Designing an antibody Fv against Deinococcus 4-carboxymuconolactone decarboxylase

A surface crowded with charged and polar side chains is a difficult one to bind: each group the antibody buries gives up its water and needs a suitable partner in return. The site on Deinococcus 4-carboxymuconolactone decarboxylase poses this problem, mixing arginines and glutamates on a largely helical surface. The structures described here are models, and every effect on binding comes from a calculation rather than an experiment.

Target sequence: MSEQLERGKRKRAQVMGQEYVDRAFSGDPEAFGADYQRFLTEYAWGAAWGRGNLTDRERHMVTLGILAALGRERELEGHVRATRNTGVSARDLSDVLHQVAIYAGVPAGLSGFTIAKRVLEEQE

Starting Fv: VH: EVQLQQSGPGLVKPSQTLSLTCAISGDSVDKTGRGWNWIRQSPSRGLEWLGRTFYRKYWINDYAVSVKSRITINPDTSKNQFSLQLNSVTPEDTAVYYCARRSREKTKNGTRRRMDVWGQGTMVTVSS VL: QAVVTQPASVSGSPGQSITISCTGTSSDVGEFKYVSWYQQHPGKAPKLIIYEVSKRASGISYRFSGSKSGNTASLTISGLQAEDEANYYCSSFFQKMSFGGGTKVTVL

The two are predicted to dock like this:
């Protein structure tokens, strides 16, 4: 368990940036939601992202597609920002969002493009 | 006019931490639409971007893959400056180090993005 | 490996035009939206001459122009003068910044 958490912290920092780990763990460890951050870091980042078959780039493209398809706009925004760390190119992201348009509907793809464009341009 | 003034030691021993500071006049380190960059230059590597810090709702750091495990760039709003720390240096880190501002400015003809303000450069030698 | 590549040197006679290429190793169109060119004389910091592929920085002569086609950006210096002898670097930006290896321009 503690090894999975430490692996999760490392993976989360690699993908999202150290600032995400710092924010998640800098507060009161007994505050509401602190144990959810440990759970999230352990299981999402330590377990799922820690699997070896997909590269970080490939796994990130899957993640981006799911977030766009479900309309998770706040989460999509953060993950588009994180593409600078995982090697998902603008061309890769465009292909992911085209796939979303086919299997989750054109409006979901269009919303994903709007968010991705804004986020990428903010970093330029 | 915007100026960047660098400071820091020019000699660092191997395995130690290289620390440099870039002071800003005529602009603010926490201004939205600004990126605060460190670049180094050596004969073997040419110009090499190391990373940046910038403020967008919160502070974001963005580091080159080659140095990501060893680098920290910090803003200091009270002194209106930003710093470079590079841990565990080797002689291969010997270079001239530059700070530079990248600006995003809205104009009537669209938004313009350029890295037009550079510090004077600091030669840092890593040697026993 | 460099994201963008440049020739090591280019030479020309005074009054001629020369062109320096900057070629990406990726076909990512976003990368070539933010190509910049820097001039560097010995002992000096790099000086921005072209940004966003073709826009001249403040105070830069109309003799300097930039363009792109596909994954190749180009800097053209027309009316070559002795003071143009310097190293020229391209940079690209997509998420992270990369510099080319530099091109030494010699005025014959």
């Amino acid at each position: 368990m503690s090894e999975q958490l430490e692996r999760g912290k490392r993976k989360r920092a690699q993908v999202m940036g150290q600032e995400y780990v710092d924010r998640a763990f800098s507060g009161d460890p007994e505050a509401f939601g602190a144990d959810y951050q440990r759970f999230l870091t352990e299981y999402a980042w330590g377990a799922a992202w820690g699997r070896g078959n997909l590269t970080d780039r490939e796994r990130h493209m899957v993640t981006l597609g799911i977030l766009a398809a479900l309309g998770r706009e706040r989460e999509l925004e953060g993950h588009v920002r994180a593409t600078r760390n995982t090697g998902v190119s603008a061309r890769d992201l465009s292909d992911v969002l085209h796939q979303v348009a086919i299997y989750a509907g054109v409006p979901a793809g269009l919303s994903g493009f709007t968010i991705a464009k804004r986020v990428l341009e903010e970093q330029e | 006019e915007v100026q960047l003034q660098q400071s820091g030691p020019g000699l660092v021993k191997p395995s130690q931490t290289l620390s440099l500071t870039c002071a800003i006049s005529g602009d603010s380190v926490d201004k939205t639409g600004r990126g605060w960059n460190w670049i180094r230059q050596s004969p073997s590597r040419g110009l090499e971007w190391l990373g940046r810090t910038f403020y967008r709702k919160y502070w974001i750091n963005d580091y080159a893959v080659s140095v990501k495990s060893r680098i920290t760039i910090n803003p200091d709003t009270s002194k209106n400056q930003f710093s470079l720390q590079l841990n565990s240096v080797t002689p291969e880190d010997t270079a001239v180090y530059y700070c530079a501002r990248r600006s995003r400015e809205k104009t009537k003809n669209g938004t313009r993005r350029r890295m037009d303000v550079w510090g004077q450069g600091t030669m840092v030698t890593v040697s026993s | 490996q460099a994201v963008v590549t440049q020739p090591a040197s280019v030479s020309g006679s005074p009054g001629q035009s020369i062109t320096i290429s900057c070629t990406g190793t990726s076909s990512d169109v976003g990368e070539f939206k933010y190509v910049s060119w820097y001039q560097q004389h010995p002992g000096k910091a790099p000086k921005l001459i072209i940004y966003e592929v073709s826009k001249r920085a403040s105070g830069i002569s109309y003799r300097f122009s930039g363009s792109k086609s596909g994954n190749t950006a180009s800097l053209t210096i027309s009316g070559l003068q002795a003071e143009d002898e310097a190293n020229y670097y391209c940079s690209s930006f997509f998420q992270k910044m990369s510099f080319g290896g530099g091109t030494k321009v010699t005025v014959l």

Residues are numbered sequentially along each chain, not by an antibody numbering scheme. At the start, heavy-chain CDR-H2 and nearby framework meet target Arg23, Arg84, Asn85, Glu122 and Gln123. CDR-H3 and the light-chain loops surround the target's last residue, Glu124, and the light chain also reaches target Thr83 and Ser89 to Arg91. Each variant is made from, and compared with, the best design so far, called the incumbent.

1. With heavy-chain p.Arg56His / light-chain p.Val29Tyr / light-chain p.Tyr34Phe, predicted affinity increases. In CDR-H2, histidine keeps the arginine's packing against target Glu122 and adds a hydrogen bond to it. In CDR-L1, valine only grazed target Arg91, whereas the larger tyrosine rests on Ala90 and Arg91, and neighbouring light-chain Asp28 now engages the same stretch. Light-chain Phe34 still lies against target Glu124, without the tyrosine's hydrogen bond. The mutations cannot be credited separately, and all three enter the incumbent.

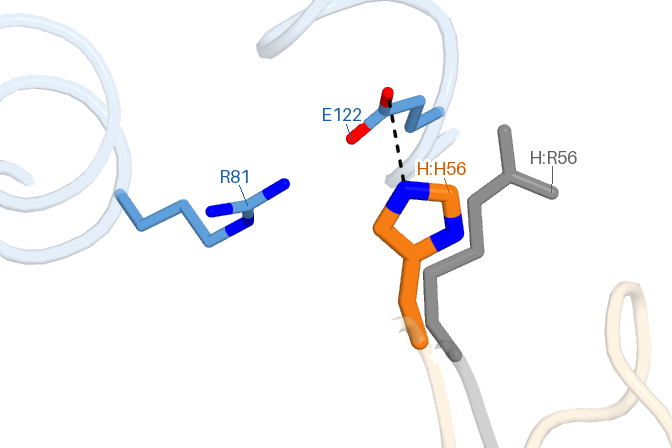
Heavy-chain p.Arg56His beside target Arg81 and Glu122, with the old side chain in gray, the new one in orange and target residues in blue. Only one of the repeated predictions is pictured each time, with dashes for its possible hydrogen bonds; the text counts only contacts that most of the models share.

2. Heavy-chain p.Tyr58Phe / light-chain p.Tyr29Val / light-chain p.Gln95Arg leaves predicted affinity about the same. Heavy-chain Phe58 retains the packing on target Glu19, Tyr20 and Arg23 but has no hydroxyl to bond with Tyr20. Restoring light-chain Val29 gives up the contacts with target Ala90 and Arg91. In CDR-L3, Arg95 keeps the glutamine's hydrogen bond to target Thr83 and adds one to the backbone of Val88. Gains and losses may cancel, and the incumbent stays.

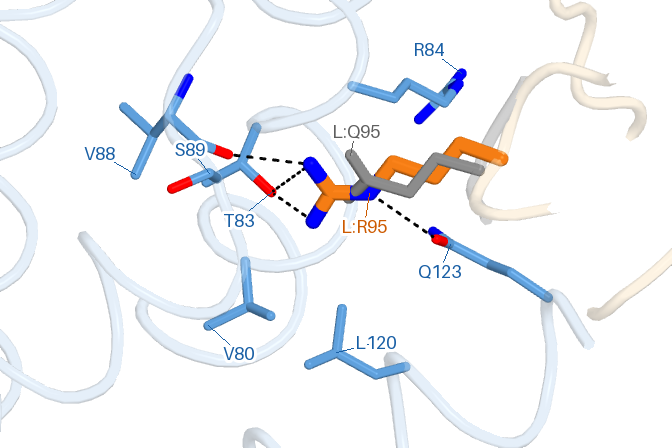
Light-chain p.Gln95Arg among target Thr83, Arg84, Val88 and Gln123.

3. Predicted binding is stronger for heavy-chain p.Arg34His / light-chain p.Gln95Arg. Light-chain Arg95 hydrogen-bonds to target Gln123 as well as Thr83, and packs against Thr83 and Arg84. Its long side chain and multiple donors seem suited to linking these two segments of the target. Heavy-chain position 34, in CDR-H1, makes no lasting contact with either side chain, although an indirect contribution is possible. Both mutations are carried forward.

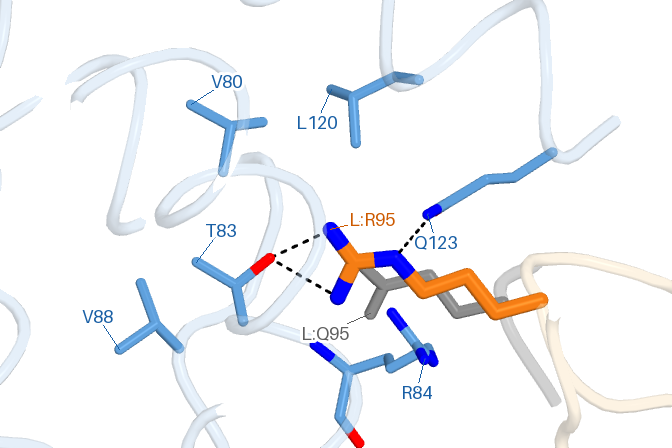
Light-chain p.Gln95Arg with target Thr83, Arg84, Leu120 and Gln123.

4. Heavy-chain p.Tyr58Lys / heavy-chain p.Arg113Ser / light-chain p.Phe94His makes little difference to predicted affinity. Lysine replaces a ring lying on target Arg81 with a positive charge near Arg23 and Arg81. In CDR-H3, the short Ser113 loses the bond to the target Glu121 backbone and scarcely reaches Glu124, while light-chain His94 gives up packing on target Ala90 and Leu120. Heavy-chain Arg104 takes over the Glu121 bond, but the contacts do not fully explain why these losses are tolerated. The incumbent is retained.

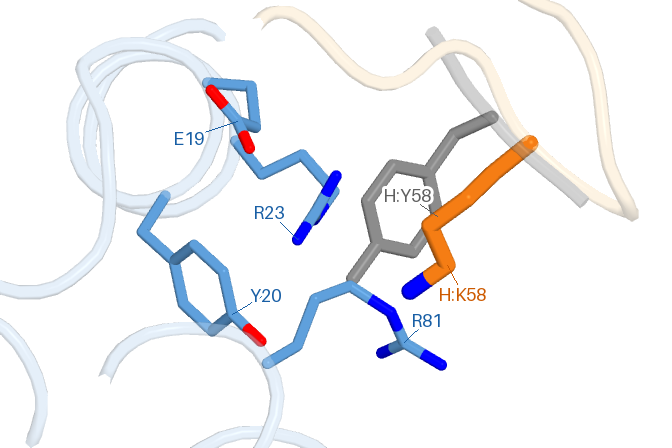
Heavy-chain p.Tyr58Lys near target Glu19, Tyr20, Arg23 and Arg81.

5. Heavy-chain p.Phe54Tyr, which adds a hydroxyl in CDR-H2, increases predicted affinity. The phenylalanine packed against target Gln123, yet the tyrosine only brushes Glu122 and Gln123, so the benefit may be indirect. Heavy-chain Tyr58 gains a hydrogen bond to target Arg81, heavy-chain Lys57 no longer sits near the like charges of target Arg81 and Arg118, and light-chain Tyr29 regains contact with target Arg91. This variant becomes the incumbent.

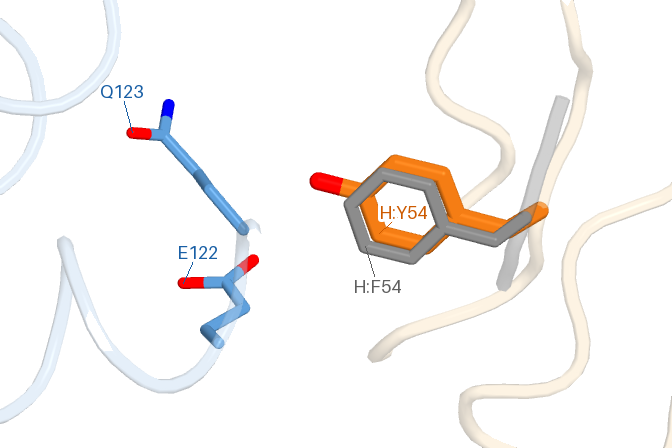
Heavy-chain p.Phe54Tyr beside target Glu122 and Gln123.

6. For heavy-chain p.Ile60Arg / light-chain p.Lys33Phe, predicted binding is far weaker. The complex can no longer be modelled with confidence, so only the old contacts offer clues. Light-chain Lys33, in CDR-L1, formed a salt bridge with target Glu124 that phenylalanine cannot replace. Heavy-chain Ile60, in CDR-H2, lay close to target Arg81 and Arg84, which could repel another arginine. Either mutation may be responsible, and neither is kept.

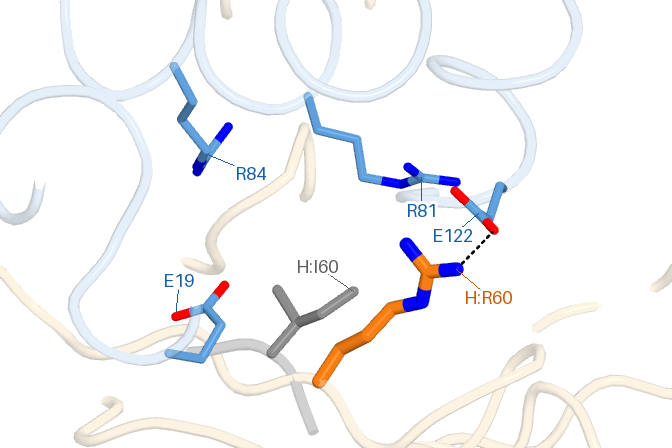
Heavy-chain p.Ile60Arg with target Glu19, Arg81, Arg84 and Glu122.

7. Predicted affinity increases with light-chain p.Met97Pro. Neither residue makes steady contact with the target, but proline restricts the backbone and may shape CDR-L3 favourably. Heavy-chain Tyr54 now packs against and hydrogen-bonds to target Glu122, and heavy-chain Ile60 settles on target Arg81. Other interactions disappear, including the salt bridge from heavy-chain Asp62 to target Arg84, so the contacts alone do not establish the cause. The proline joins the incumbent.

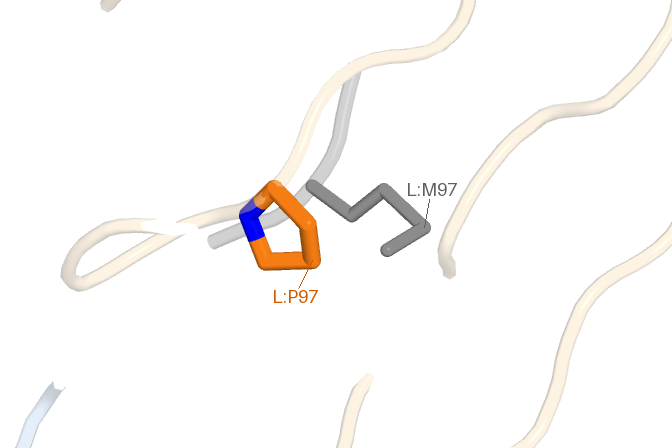
Light-chain p.Met97Pro, with no target residue close enough to be drawn.

8. Light-chain p.Phe34Ser leaves predicted binding essentially unchanged. The ring lay against target Glu124, whereas the small serine makes no lasting contact, and the salt bridge from heavy-chain Arg113 to that glutamate also lapses. Target Glu124 has several other partners, which may make these interactions dispensable. The incumbent keeps its phenylalanine.

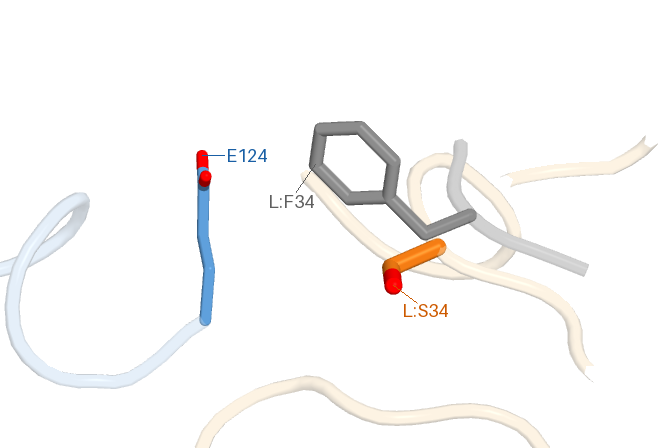
Light-chain p.Phe34Ser beside target Glu124.

9. Heavy-chain p.Arg113Tyr sharply decreases predicted affinity. Arginine packed against target Glu124 and paired with its charge, while tyrosine merely skims Glu121, Glu122 and Glu124. Lost charge is probably not the whole reason, since variant 4 tolerated serine here, albeit in a different background, and variant 8 lost the salt bridge without evident cost. A bulky, rigid ring may fit poorly beside this acidic cluster. The arginine stays.

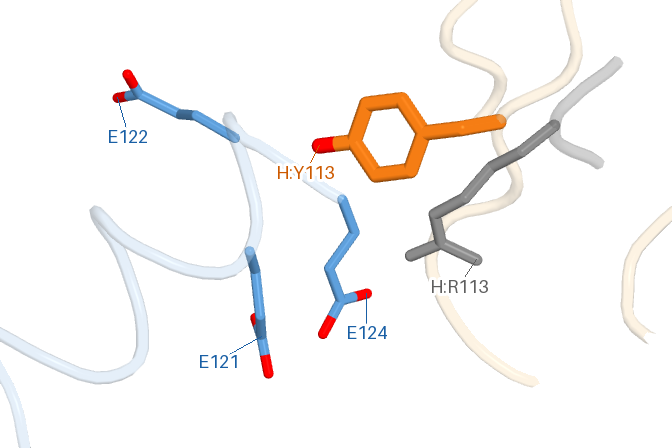
Heavy-chain p.Arg113Tyr near target Glu121, Glu122 and Glu124.

10. The combination heavy-chain p.Arg104Leu / light-chain p.Lys33Phe / light-chain p.Arg95Lys gives much weaker predicted binding. No reliable binding geometry emerges. In the incumbent, light-chain Arg95 hydrogen-bonds to target Thr83, Gln123 and the Val88 backbone, a network that the shorter lysine may be unable to span. As in variant 6, light-chain Lys33 is no longer available to pair with target Glu124. Heavy-chain Arg104, in CDR-H3, had only marginal contact with target Glu121 and Glu122, making the light-chain mutations the likelier causes. None is adopted.

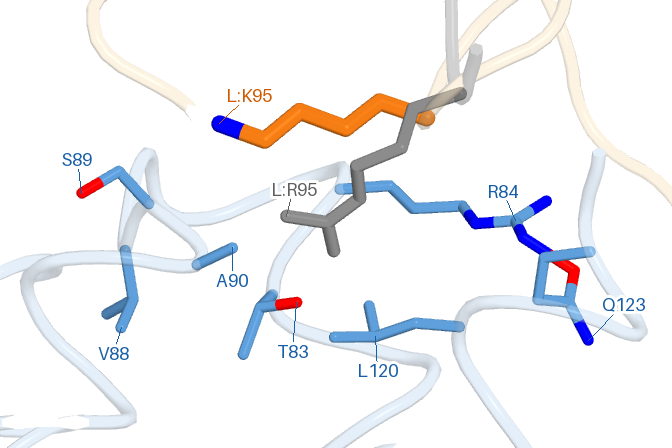
Light-chain p.Arg95Lys among target Thr83, Val88, Leu120 and Gln123.

11. Predicted affinity decreases greatly with heavy-chain p.Tyr54Asn / light-chain p.Arg95Phe. The shorter heavy-chain Asn54 loses both the packing and the hydrogen bond that tyrosine made with target Glu122. Light-chain Phe95 lies against target Arg84 and Gln123 but makes none of the arginine's hydrogen bonds. Polar contacts thus vanish on both chains, and this variant cannot apportion the cost. The incumbent stands.

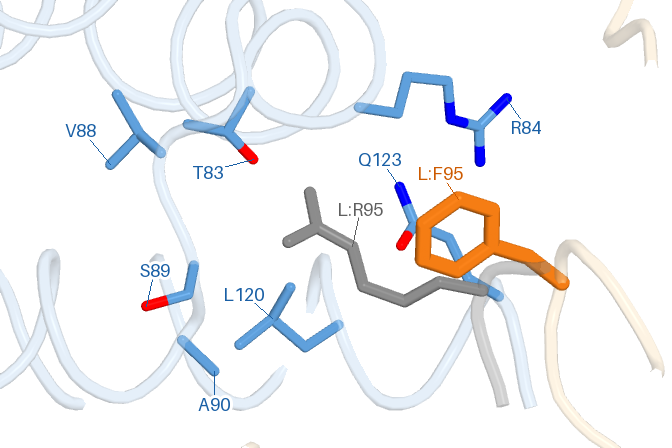
Light-chain p.Arg95Phe with target Thr83, Arg84, Val88 and Gln123.

12. Heavy-chain p.Arg102Lys / light-chain p.Asp28Glu / light-chain p.Phe93Ser makes predicted binding weaker. In CDR-H3, lysine preserves the hydrogen bond to the target Glu124 backbone. Light-chain Glu28, one methylene longer than aspartate, still bonds to the backbone of target Ala90 but loses the bond to Arg91 and the packing on Ala90. Light-chain Ser93 cannot cover target Glu124 as the ring did. The contacts point to the light-chain mutations without separating them, and the variant is set aside.

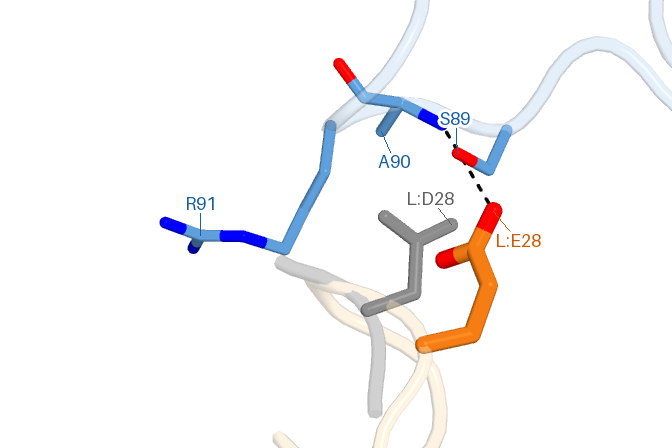
Light-chain p.Asp28Glu beside target Ser89, Ala90 and Arg91.

13. With heavy-chain p.Ile60Tyr, predicted affinity decreases. Both side chains pack against target Arg81, but the neighbours change: heavy-chain Tyr54 leaves target Glu122, and heavy-chain Lys57 loses its salt bridge with target Glu77. New bonds from heavy-chain His56 to target Glu122 and heavy-chain Asp62 to target Arg84 apparently fail to compensate. The larger residue may displace CDR-H2, which would also fit the result with arginine in variant 6. Isoleucine is retained.

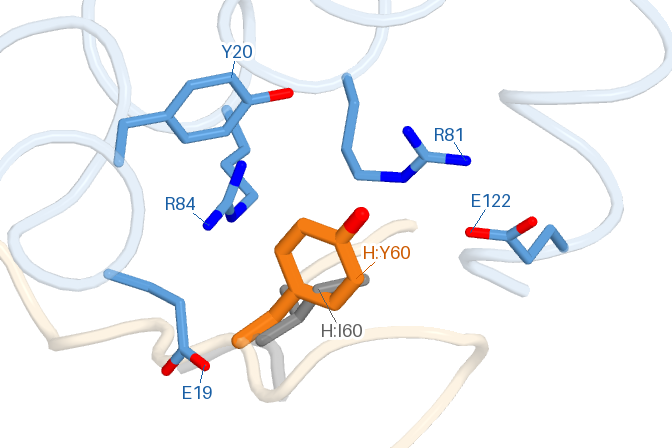
Heavy-chain p.Ile60Tyr among target Glu19, Arg81, Arg84 and Glu122.

14. Predicted binding is far weaker for heavy-chain p.Arg102Ser / heavy-chain p.Arg104Gly / light-chain p.Asp28Leu. The placement of the antibody becomes uncertain, leaving the explanation to inference. Heavy-chain Ser102 is probably too short to reach the target Glu124 backbone, and glycine may loosen CDR-H3. Light-chain Leu28 has no carboxylate to accept hydrogen bonds from the backbone of target Ala90 and Arg91. The incumbent is unchanged.

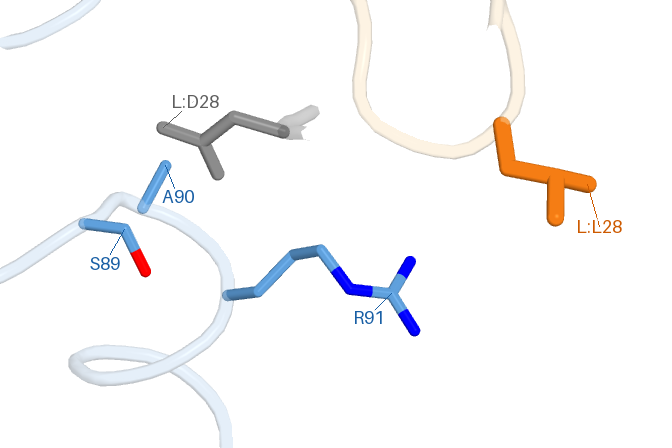
Light-chain p.Asp28Leu, laid onto the incumbent's pose, with target Ser89, Ala90 and Arg91.

15. On its own, light-chain p.Arg95Phe causes a large decrease in predicted affinity. As in variant 11, the ring rests on target Arg84 and Gln123, while the hydrogen bonds to Thr83, Val88 and Gln123 disappear. Heavy-chain Tyr54 also loses its hold on target Glu122, although it is not mutated. Packing appears to be no substitute for hydrogen bonding here, and this mutation could by itself account for variant 11. Light-chain Arg95 remains.

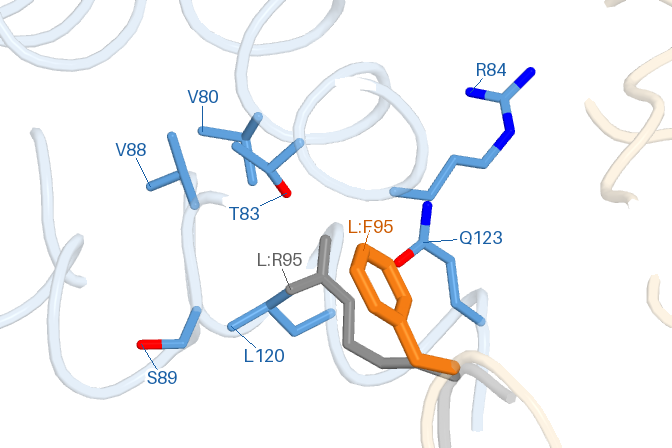
Light-chain p.Arg95Phe surrounded by target Thr83, Arg84, Val88, Leu120 and Gln123.

16. Heavy-chain p.Arg104Ile has no appreciable effect on predicted affinity. The arginine only just reached target Glu121 and Glu122, and isoleucine makes no steady contact. Positive charge therefore seems unnecessary at this position, which supports looking to the accompanying mutations to explain variants 10 and 14. The incumbent is not replaced.

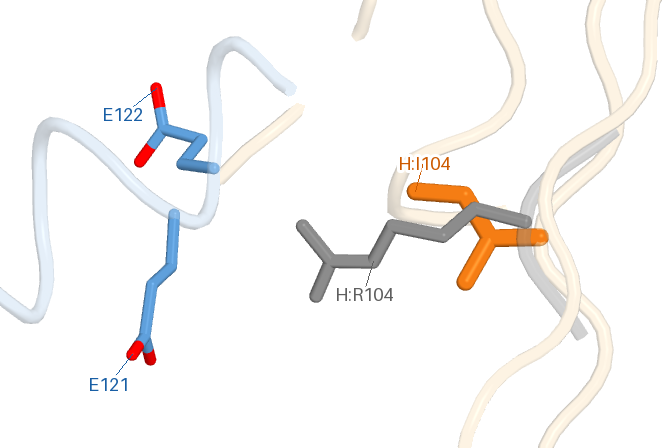
Heavy-chain p.Arg104Ile near target Glu121 and Glu122.

17. Heavy-chain p.Tyr58Gln / heavy-chain p.Arg104His / light-chain p.Arg95Tyr yields much weaker predicted binding. The model gives no dependable arrangement of the complex. Heavy-chain Gln58 replaces a tyrosine that packed on target Arg23 and bonded to Arg81, but earlier variants tolerated changes at heavy-chain positions 58 and 104. Suspicion falls chiefly on light-chain Tyr95, whose ring, like phenylalanine, is unlikely to reproduce the arginine's network. These mutations are discarded.

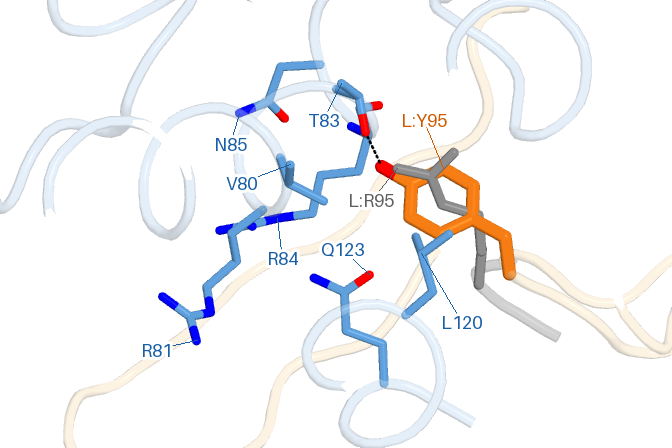
Light-chain p.Arg95Tyr among target Thr83, Arg84, Leu120 and Gln123.

The best design overall is variant 7, with a confidently modelled interface and far stronger predicted binding than the starting Fv. It carries heavy-chain p.Arg34His/p.Phe54Tyr/p.Arg56His and light-chain p.Val29Tyr/p.Tyr34Phe/p.Gln95Arg/p.Met97Pro.

Final Fv: VH: EVQLQQSGPGLVKPSQTLSLTCAISGDSVDKTGHGWNWIRQSPSRGLEWLGRTYYHKYWINDYAVSVKSRITINPDTSKNQFSLQLNSVTPEDTAVYYCARRSREKTKNGTRRRMDVWGQGTMVTVSS VL: QAVVTQPASVSGSPGQSITISCTGTSSDYGEFKFVSWYQQHPGKAPKLIIYEVSKRASGISYRFSGSKSGNTASLTISGLQAEDEANYYCSSFFRKPSFGGGTKVTVL

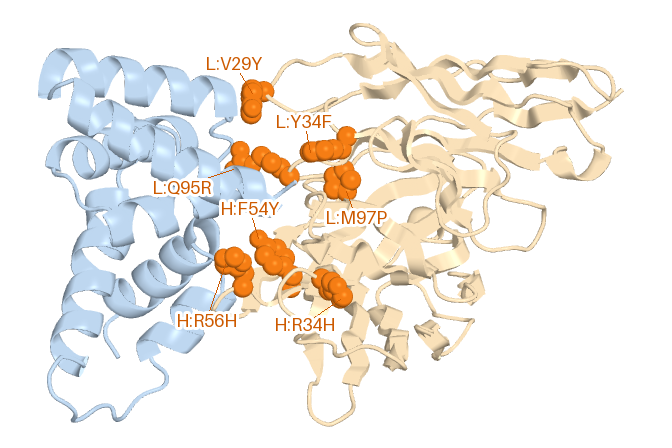
The whole final complex, with the target in pale blue, the Fv in pale orange and side chains that differ from the start as orange spheres.

Against this target, the predictions favour a long hydrogen-bond donor, arginine, at light-chain position 95, linking target Thr83, Val88 and Gln123. They also favour tyrosine at heavy-chain position 54 beside target Glu122, a compact hydrophobic residue at heavy-chain position 60 against target Arg81, and proline at light-chain position 97. Around target Glu124, the favoured design combines the positive charges of heavy-chain Arg102, heavy-chain Arg113 and light-chain Lys33 with packing from light-chain Phe93. At the target's Ala90 and Arg91 backbone it places a short acceptor, light-chain Asp28. Support for heavy-chain Arg102 and light-chain Asp28, Lys33 and Phe93 comes only from combined mutations.

Heavy-chain position 104 and light-chain position 34 appear more permissive. The predictions argue against aromatic rings at light-chain position 95 and heavy-chain positions 60 and 113 and, less certainly, against exchanging the polar partners of target Glu124 and Ala90 for hydrophobic side chains.